# A two-helix minibinder against a carboxymuconolactone decarboxylase family protein

The starting design is a 65-residue minibinder that lays two helices against a carboxymuconolactone decarboxylase family protein from Bacteroidota. All structures and binding changes described here come from computational prediction, not from experiments.

Target: MLDDYVAAYNSFRANSGFTPQEQEVVFLSIAYVNNCTYCMAAHSFVGDNMTHVPVEVTDAIRSNSDIPDVKLKALSLFAKSVTMNRGLPTETDIENFLSAGYTQNHILAVISGVGVKTMSNYFNHIFNTPIDDAFKGRVWEKN

Starting binder: SRRERREAVKEFKRAQMLLIARDFKRELEEKEDDDGSSSSSKEELVKILADLADDYKKFLSEYSE

In silico complex, binder last:
Amino acid sequence: MLDDYVAAYNSFRANSGFTPQEQEVVFLSIAYVNNCTYCMAAHSFVGDNMTHVPVEVTDAIRSNSDIPDVKLKALSLFAKSVTMNRGLPTETDIENFLSAGYTQNHILAVISGVGVKTMSNYFNHIFNTPIDDAFKGRVWEKN
Amino acid sequence: SRRERREAVKEFKRAQMLLIARDFKRELEEKEDDDGSSSSSKEELVKILADLADDYKKFLSEYSE
């Protein structure tokens, strides 16, 4: 599992076709659906400090509220749908994603992202991974 | 076994921390090459890398017997 996780993570970052902001939106959206407190804290921090996701977007994903960016909203909704529905988004979900300006290749990238983060989300749940001190300003509980 | 569980946690935690730290290190290196970034932005990335290293060291200390 470890080698698979590292390879998939690196490939997603390098080859997804998403901007750094979009990559973090995908990770945050999946972690929200999977209830992973570690990954929500970690990727909120990465979003703030590396990939530069607007704080209002990150906070909207964390609270499952309306995202104030039309394209990032469509991305988040699609990633959440694929995760929530176990790979069975509706035809409308797919149409909304493509209509927002994403491609078939981006659908494949979202599938890859779901695989990457589900591996880490499930590991962190089962093994109770402690949240690093660096991330403590972004600790999250689903309301 | 308990030993196997501990080693699995250490290995995966190392992978998670290393991947995040490497992403920040790559961004720092790109800012140094670009010259367009401010020195305060570079200083923030250096501090983050130091904090991540300290957190990993703390994790290993607390996880040892």

Helix 1 makes most of the contacts. The binder's V9 and F12 sit against the target's F123, its K13 pairs with the target's D132, and its F24 rests on the target's F45, V46, N49 and M50. Helix 2 brings the binder's D55, K58 and F59 alongside the target's stretch from P130 to A134.

Each variant is built from, and compared with, the best design so far: the incumbent.

## From the middle of helix 1 to its far end

D23L is predicted to bind more tightly and becomes the incumbent. The binder's aspartate has a salt bridge to the target's R13, a hydrogen bond to Y9 and contact with M50. Leucine gives these up and packs against R13 and T51. Charged groups are costly to strip of water, so a nonpolar side chain may suit this spot better, even at the price of a salt bridge.

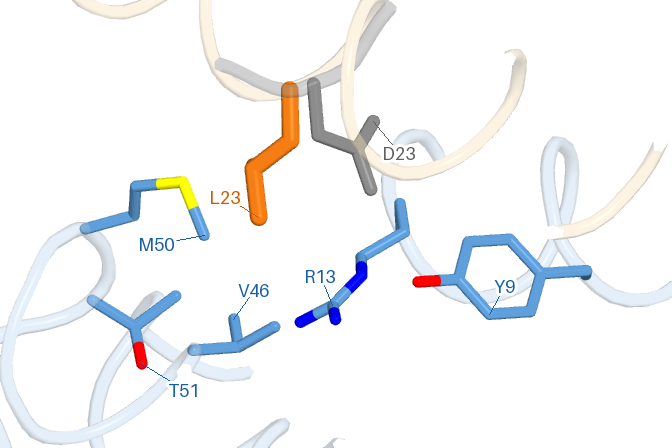
D23L near the target's Y9, R13, M50 and T51, with the old side chain gray, the new one orange and target residues blue. Each close-up shows one of several predicted models, with close polar atoms joined by dashes; the discussion ignores those that don't recur across predictions.

L19Q leaves predicted binding about the same and is not kept. Leucine lies against the target's Y5 and Y9, while glutamine holds only Y9. Nearby, the binder's K13 and Q16 gain hydrogen bonds, which may offset the lost packing.

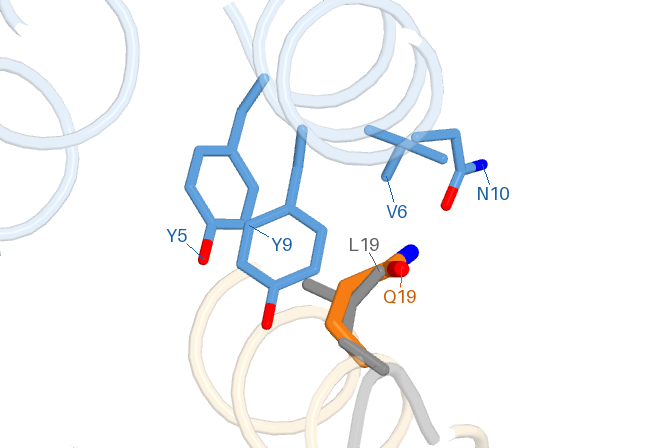
L19Q beside the target's Y5, V6, Y9 and N10.

With D33A, predicted binding is again essentially unchanged, so the incumbent stays. Neither side chain makes steady contact with the target from this far end of helix 1.

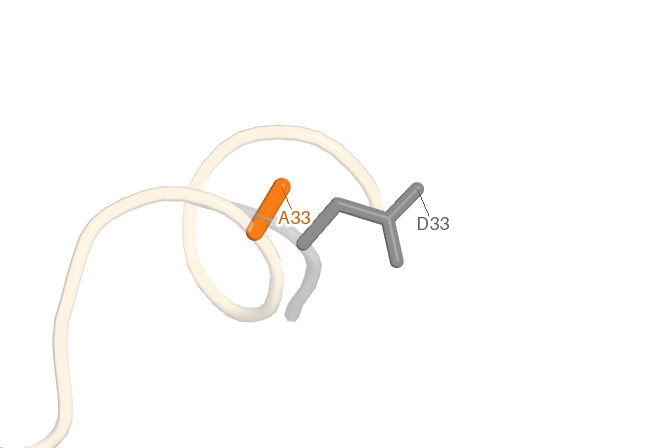
D33A, with no target residue close enough to be drawn.

## Helix 1 against the target's F123 and R13

V9H is predicted to bind much more tightly and takes over as incumbent. Valine packs against the target's F123, F127 and T129. Histidine keeps all of these and adds a hydrogen bond to T129. Its ring probably suits a site that has aromatic faces to lie against and a polar partner at the edge.

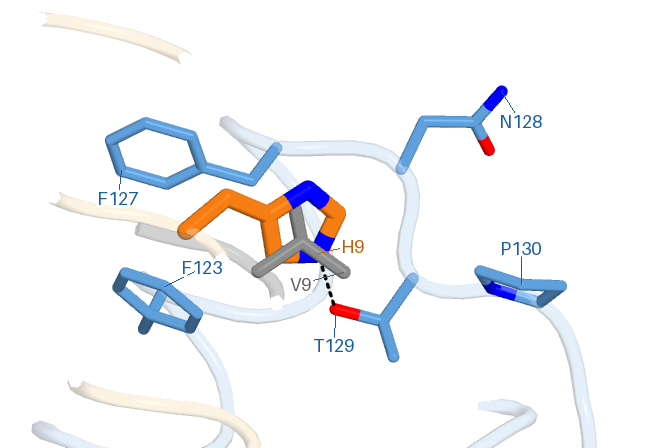
V9H among the target's F123, F127, T129 and P130.

The F12S variant is predicted to bind far more weakly and is dropped. The binder's phenylalanine sits among the target's L2, Y5, S120 and F123. With serine, the complex cannot be modelled with confidence, which suggests that the large ring anchors the helix.

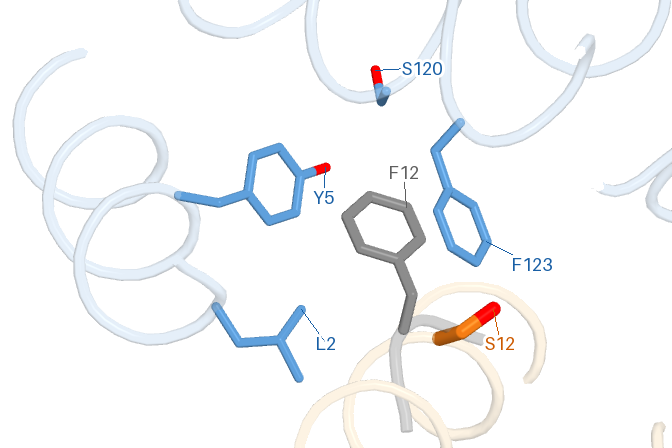
F12S laid onto the earlier design's pose, with the target's L2, Y5, S120 and F123.

F12E is also expected to bind much more weakly and is discarded. Again there is no reliable placement to inspect. Glutamate is longer than serine, but it would bring a charge into a mostly nonpolar site and cannot replace the ring's flat surface.

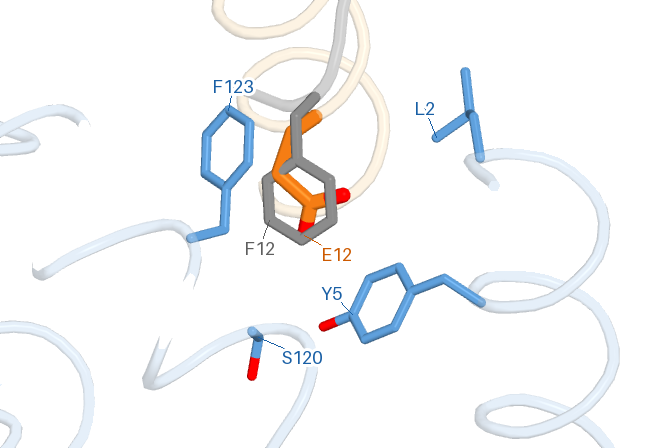
F12E by the target's L2, Y5, S120 and F123.

For L23K, the prediction is weaker binding, so leucine stays. Lysine still packs on the target's R13 and also reaches M50, but it puts a positive charge beside the arginine. Repulsion is a plausible cause, and leucine has now outdone a side chain of either charge here.

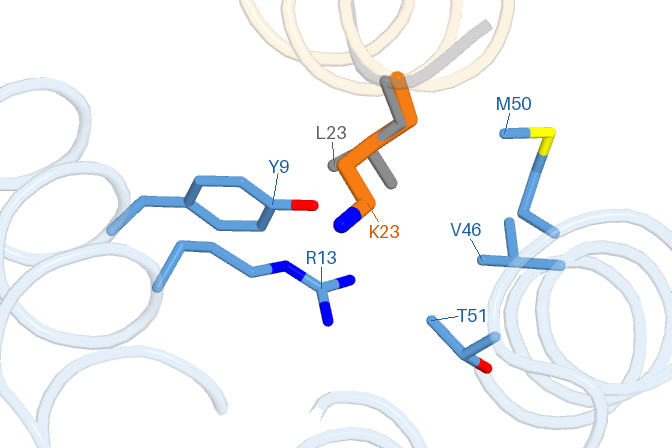
L23K near the target's R13, M50 and T51.

## Across both helices and out to the target's L2

A variant combining Q16M, L23G, L45R and D55E is predicted to bind far more weakly and is set aside. Methionine at binder position 16 trades hydrogen bonds to the target's Y38 and N124 for packing. Glycine, a poor helix former, loses leucine's contact with the target's R13. The binder's E55 keeps the aspartate's backbone hydrogen bonds, and position 45 has no steady contact either way. No single mutation can be assigned the loss.

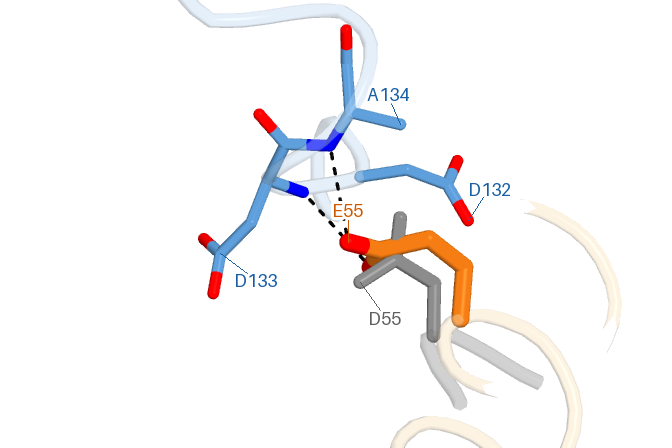
D55E beside the target's D132, D133 and A134.

Together, H9M, I20V, E27L and K58H give much weaker predicted binding and are not carried forward. The binder's M9 still packs on the target's F123 and F127 but lacks the hydrogen bond to T129. Valine loses the target's F135, leucine keeps M50 and adds P20, and histidine at 58 forfeits the salt bridge to D133. Any of these changes could contribute.

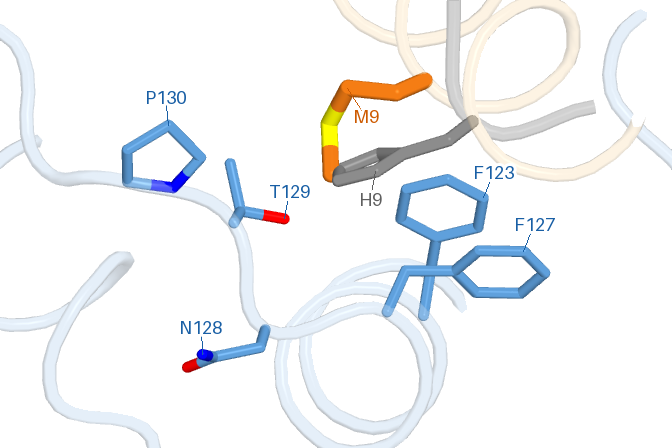
H9M among the target's F123, F127, T129 and P130.

The combination of K13R, R22Q, D51Y and D55Q is predicted to bind much more weakly, leaving the incumbent in place. In that incumbent, the binder's K13 bonds to the target's Y38 and D132, its R22 to N10, and its D55 to the backbone of D133 and A134. Its D51 only grazes A134. The variant has no dependable pose, so which of these changes matters is unknown.

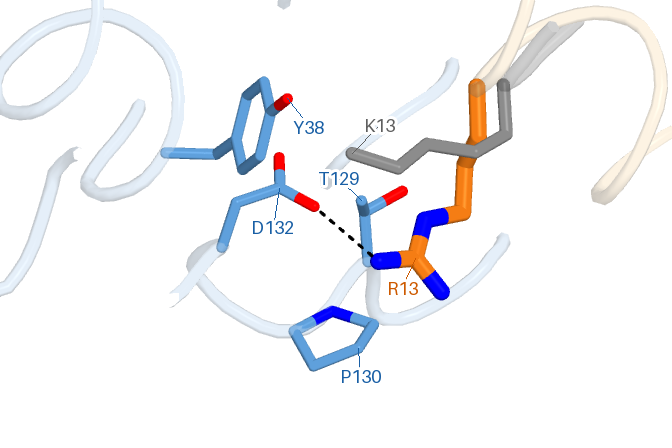
K13R by the target's Y38, T129, P130 and D132.

E11M alone is predicted to bind far more weakly and is rejected. Glutamate just brushes the target's L2, whereas methionine packs against it, which looks like a gain. The binder's Q16 does lose its hold on the target's Y38, but the contacts offer no clear explanation for so large a drop.

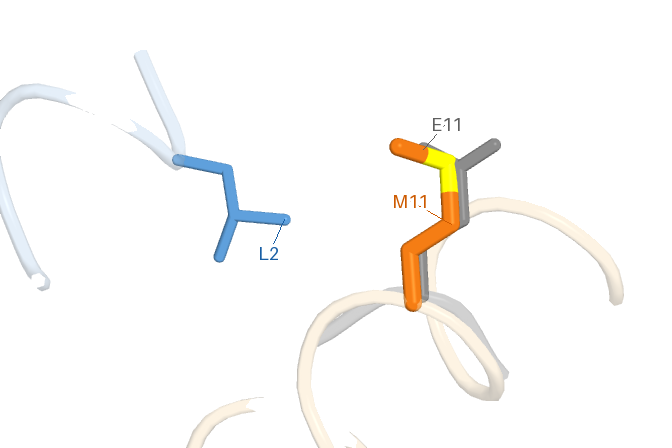
E11M next to the target's L2.

## Along the target's Y5, F45 and M50

L19Q returns alongside F24I, S41K and I48H. This variant is predicted to bind more tightly and becomes the incumbent, with all four mutations carried forward. The binder's Q19 now packs on the target's Y5 and Y9 and hydrogen bonds to Y5. Isoleucine at 24 keeps M50 but lets go of F45 and N49, which the binder's H48 covers just as I48 does. Position 41 has no steady contact before or after.

Elsewhere, the binder's E27 gains a hydrogen bond to the target's H52, while its K13 and Q16 lose theirs to Y38. L19Q alone makes little difference in the earlier background, and the credit here belongs to the set.

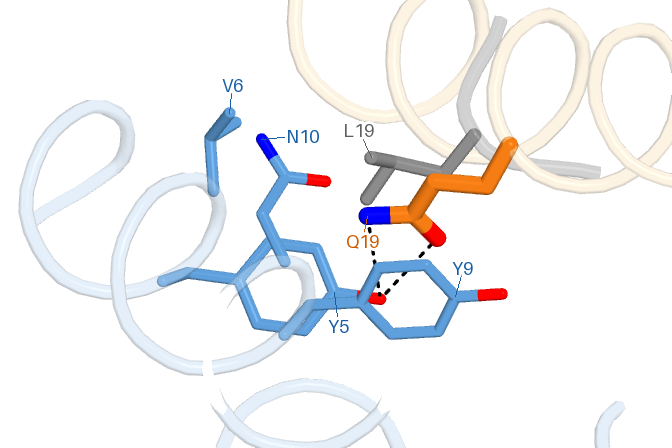
L19Q beside the target's Y5, V6, Y9 and N10.

With E11A, A15L, I24F and E44D, predicted binding is much weaker, and the variant is dropped. In the incumbent, the binder's I24 packs on the target's M50, while E11, A15 and E44 make only glancing contacts. Leucine at 15 might crowd the target's L2 and V6, but without a trustworthy pose that remains a guess.

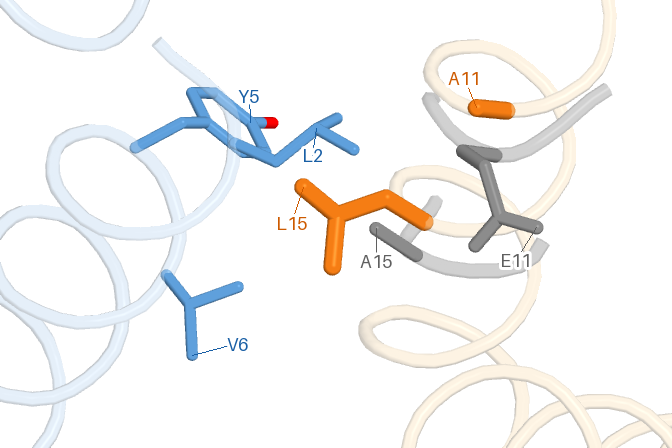
A15L and E11A near the target's L2, Y5 and V6.

F12S, tried on the new incumbent, is once more predicted to bind far more weakly and is not kept. The ring's packing against the target's L2, Y5, S120 and F123 is removed, and no convincing complex emerges. The newer mutations apparently cannot make up for it.

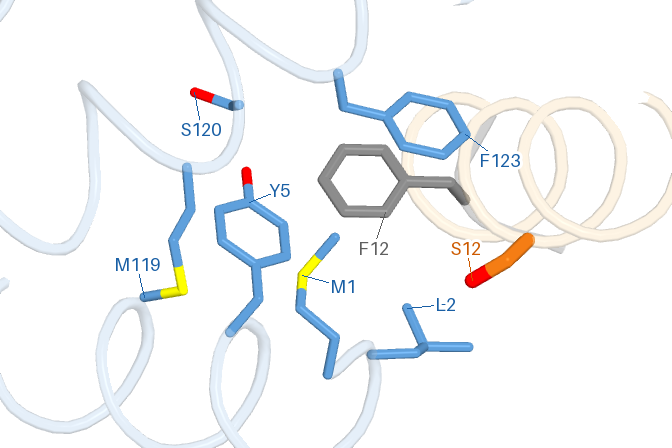
F12S laid onto the earlier design's pose, with the target's L2, Y5, S120 and F123.

A variant carrying R5K, F12L, I24V and D55W is expected to bind much more weakly and is discarded. It shrinks the binder's F12 and its I24, which rests on the target's M50. It also replaces R5 and D55, which hydrogen bond to the target's backbone at I126 and at D133 and A134, respectively. The pose is too uncertain to read. Losing the ring is a reasonable suspect, though F12L is not isolated.

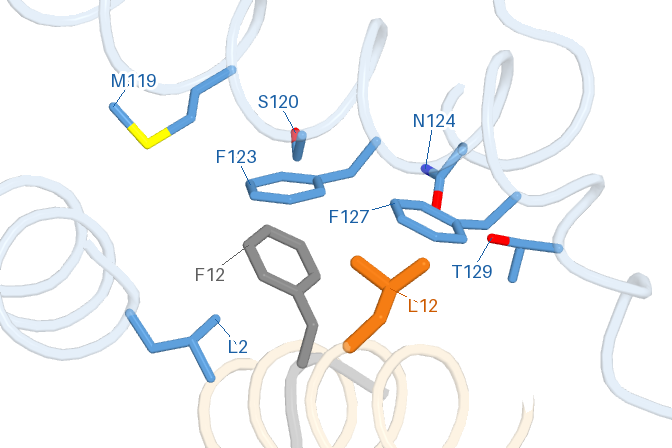
F12L by the target's L2, S120, F123 and F127.

## The rim near N49 and H52, and the site beside S120

K31V, H48M, Y56F and S61A together are predicted to bind about as well as the incumbent, which stays. Methionine at binder position 48 packs on the target's F45 and N49 as histidine does, suggesting a tolerant site. The other mutated positions have no lasting contact with the target.

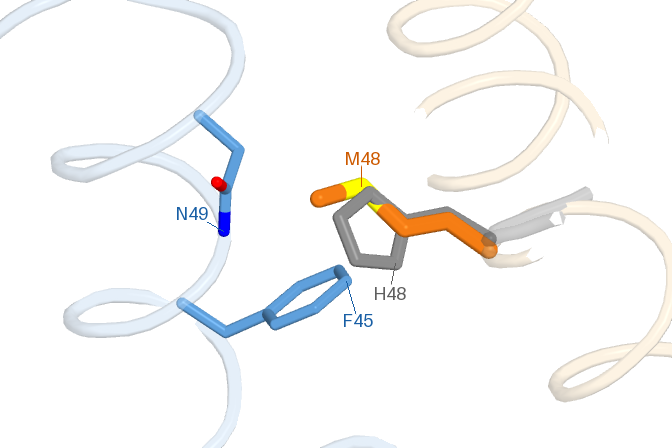
H48M against the target's F45 and N49.

E30R makes no appreciable difference to predicted binding and is not adopted. Glutamate has no steady partner, while arginine reaches the target's H52 with a hydrogen bond. At the interface's edge, such a bond may be little better than one to water.

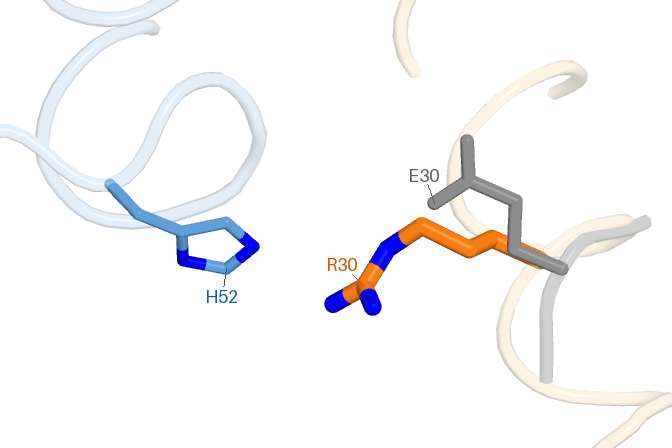
E30R near the target's H52.

F12Y is predicted to bind far more weakly, so phenylalanine remains. Tyrosine keeps the target's L2, Y5 and F123 but loses S120, and the binder's K13 slips off the target's T129. The only chemical addition is a hydroxyl, which suggests a snug site with little tolerance for extra length or polarity.

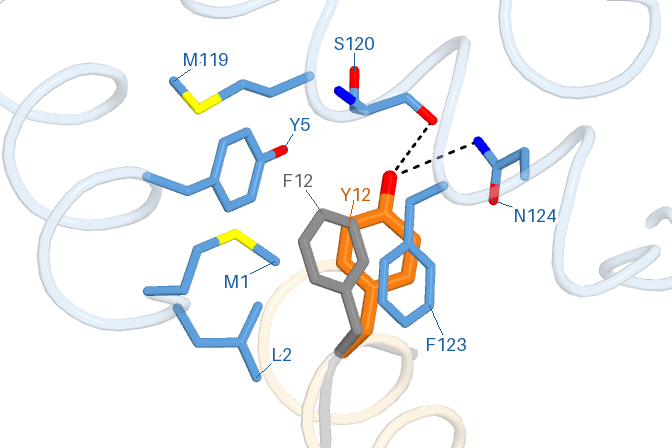
F12Y among the target's L2, Y5, S120 and F123.

## What the target wants

The best design carries V9H, L19Q, D23L, F24I, S41K and I48H. It has a confidently modelled interface and is predicted to bind much more tightly than the start.

Final binder: SRRERREAHKEFKRAQMLQIARLIKRELEEKEDDDGSSSSKKEELVKHLADLADDYKKFLSEYSE

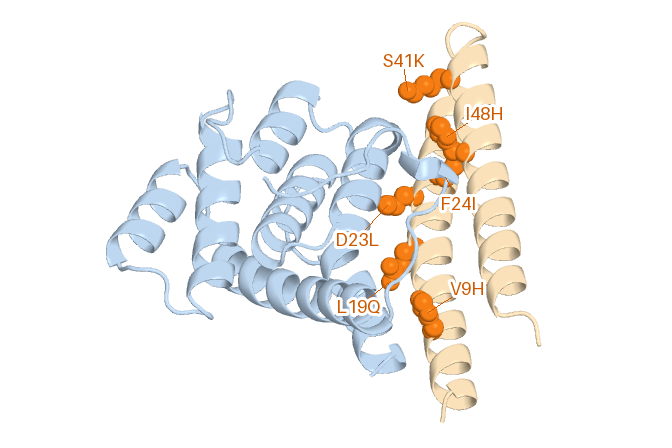
The whole final complex, with the target pale blue, the binder pale orange and side chains that differ from the start as orange spheres.

Above all, the predictions favor phenylalanine at binder position 12, set among the target's L2, Y5, S120 and F123. Next to it they favor histidine at 9, which combines aromatic packing with a hydrogen bond to the target's T129. At 23 they prefer nonpolar leucine to aspartate or lysine.

The best design also retains the binder's salt bridges from K13 to the target's D132 and from K58 to D133, plus backbone hydrogen bonds from R5 and D55. These positions change only in groups, so their individual worth is uncertain. Binder positions 19, 30, 33 and 48 appear more forgiving.

The predictions argue against small, charged or hydroxyl-bearing replacements for the binder's F12, a positive charge at 23 beside the target's R13, and methionine in place of the binder's E11.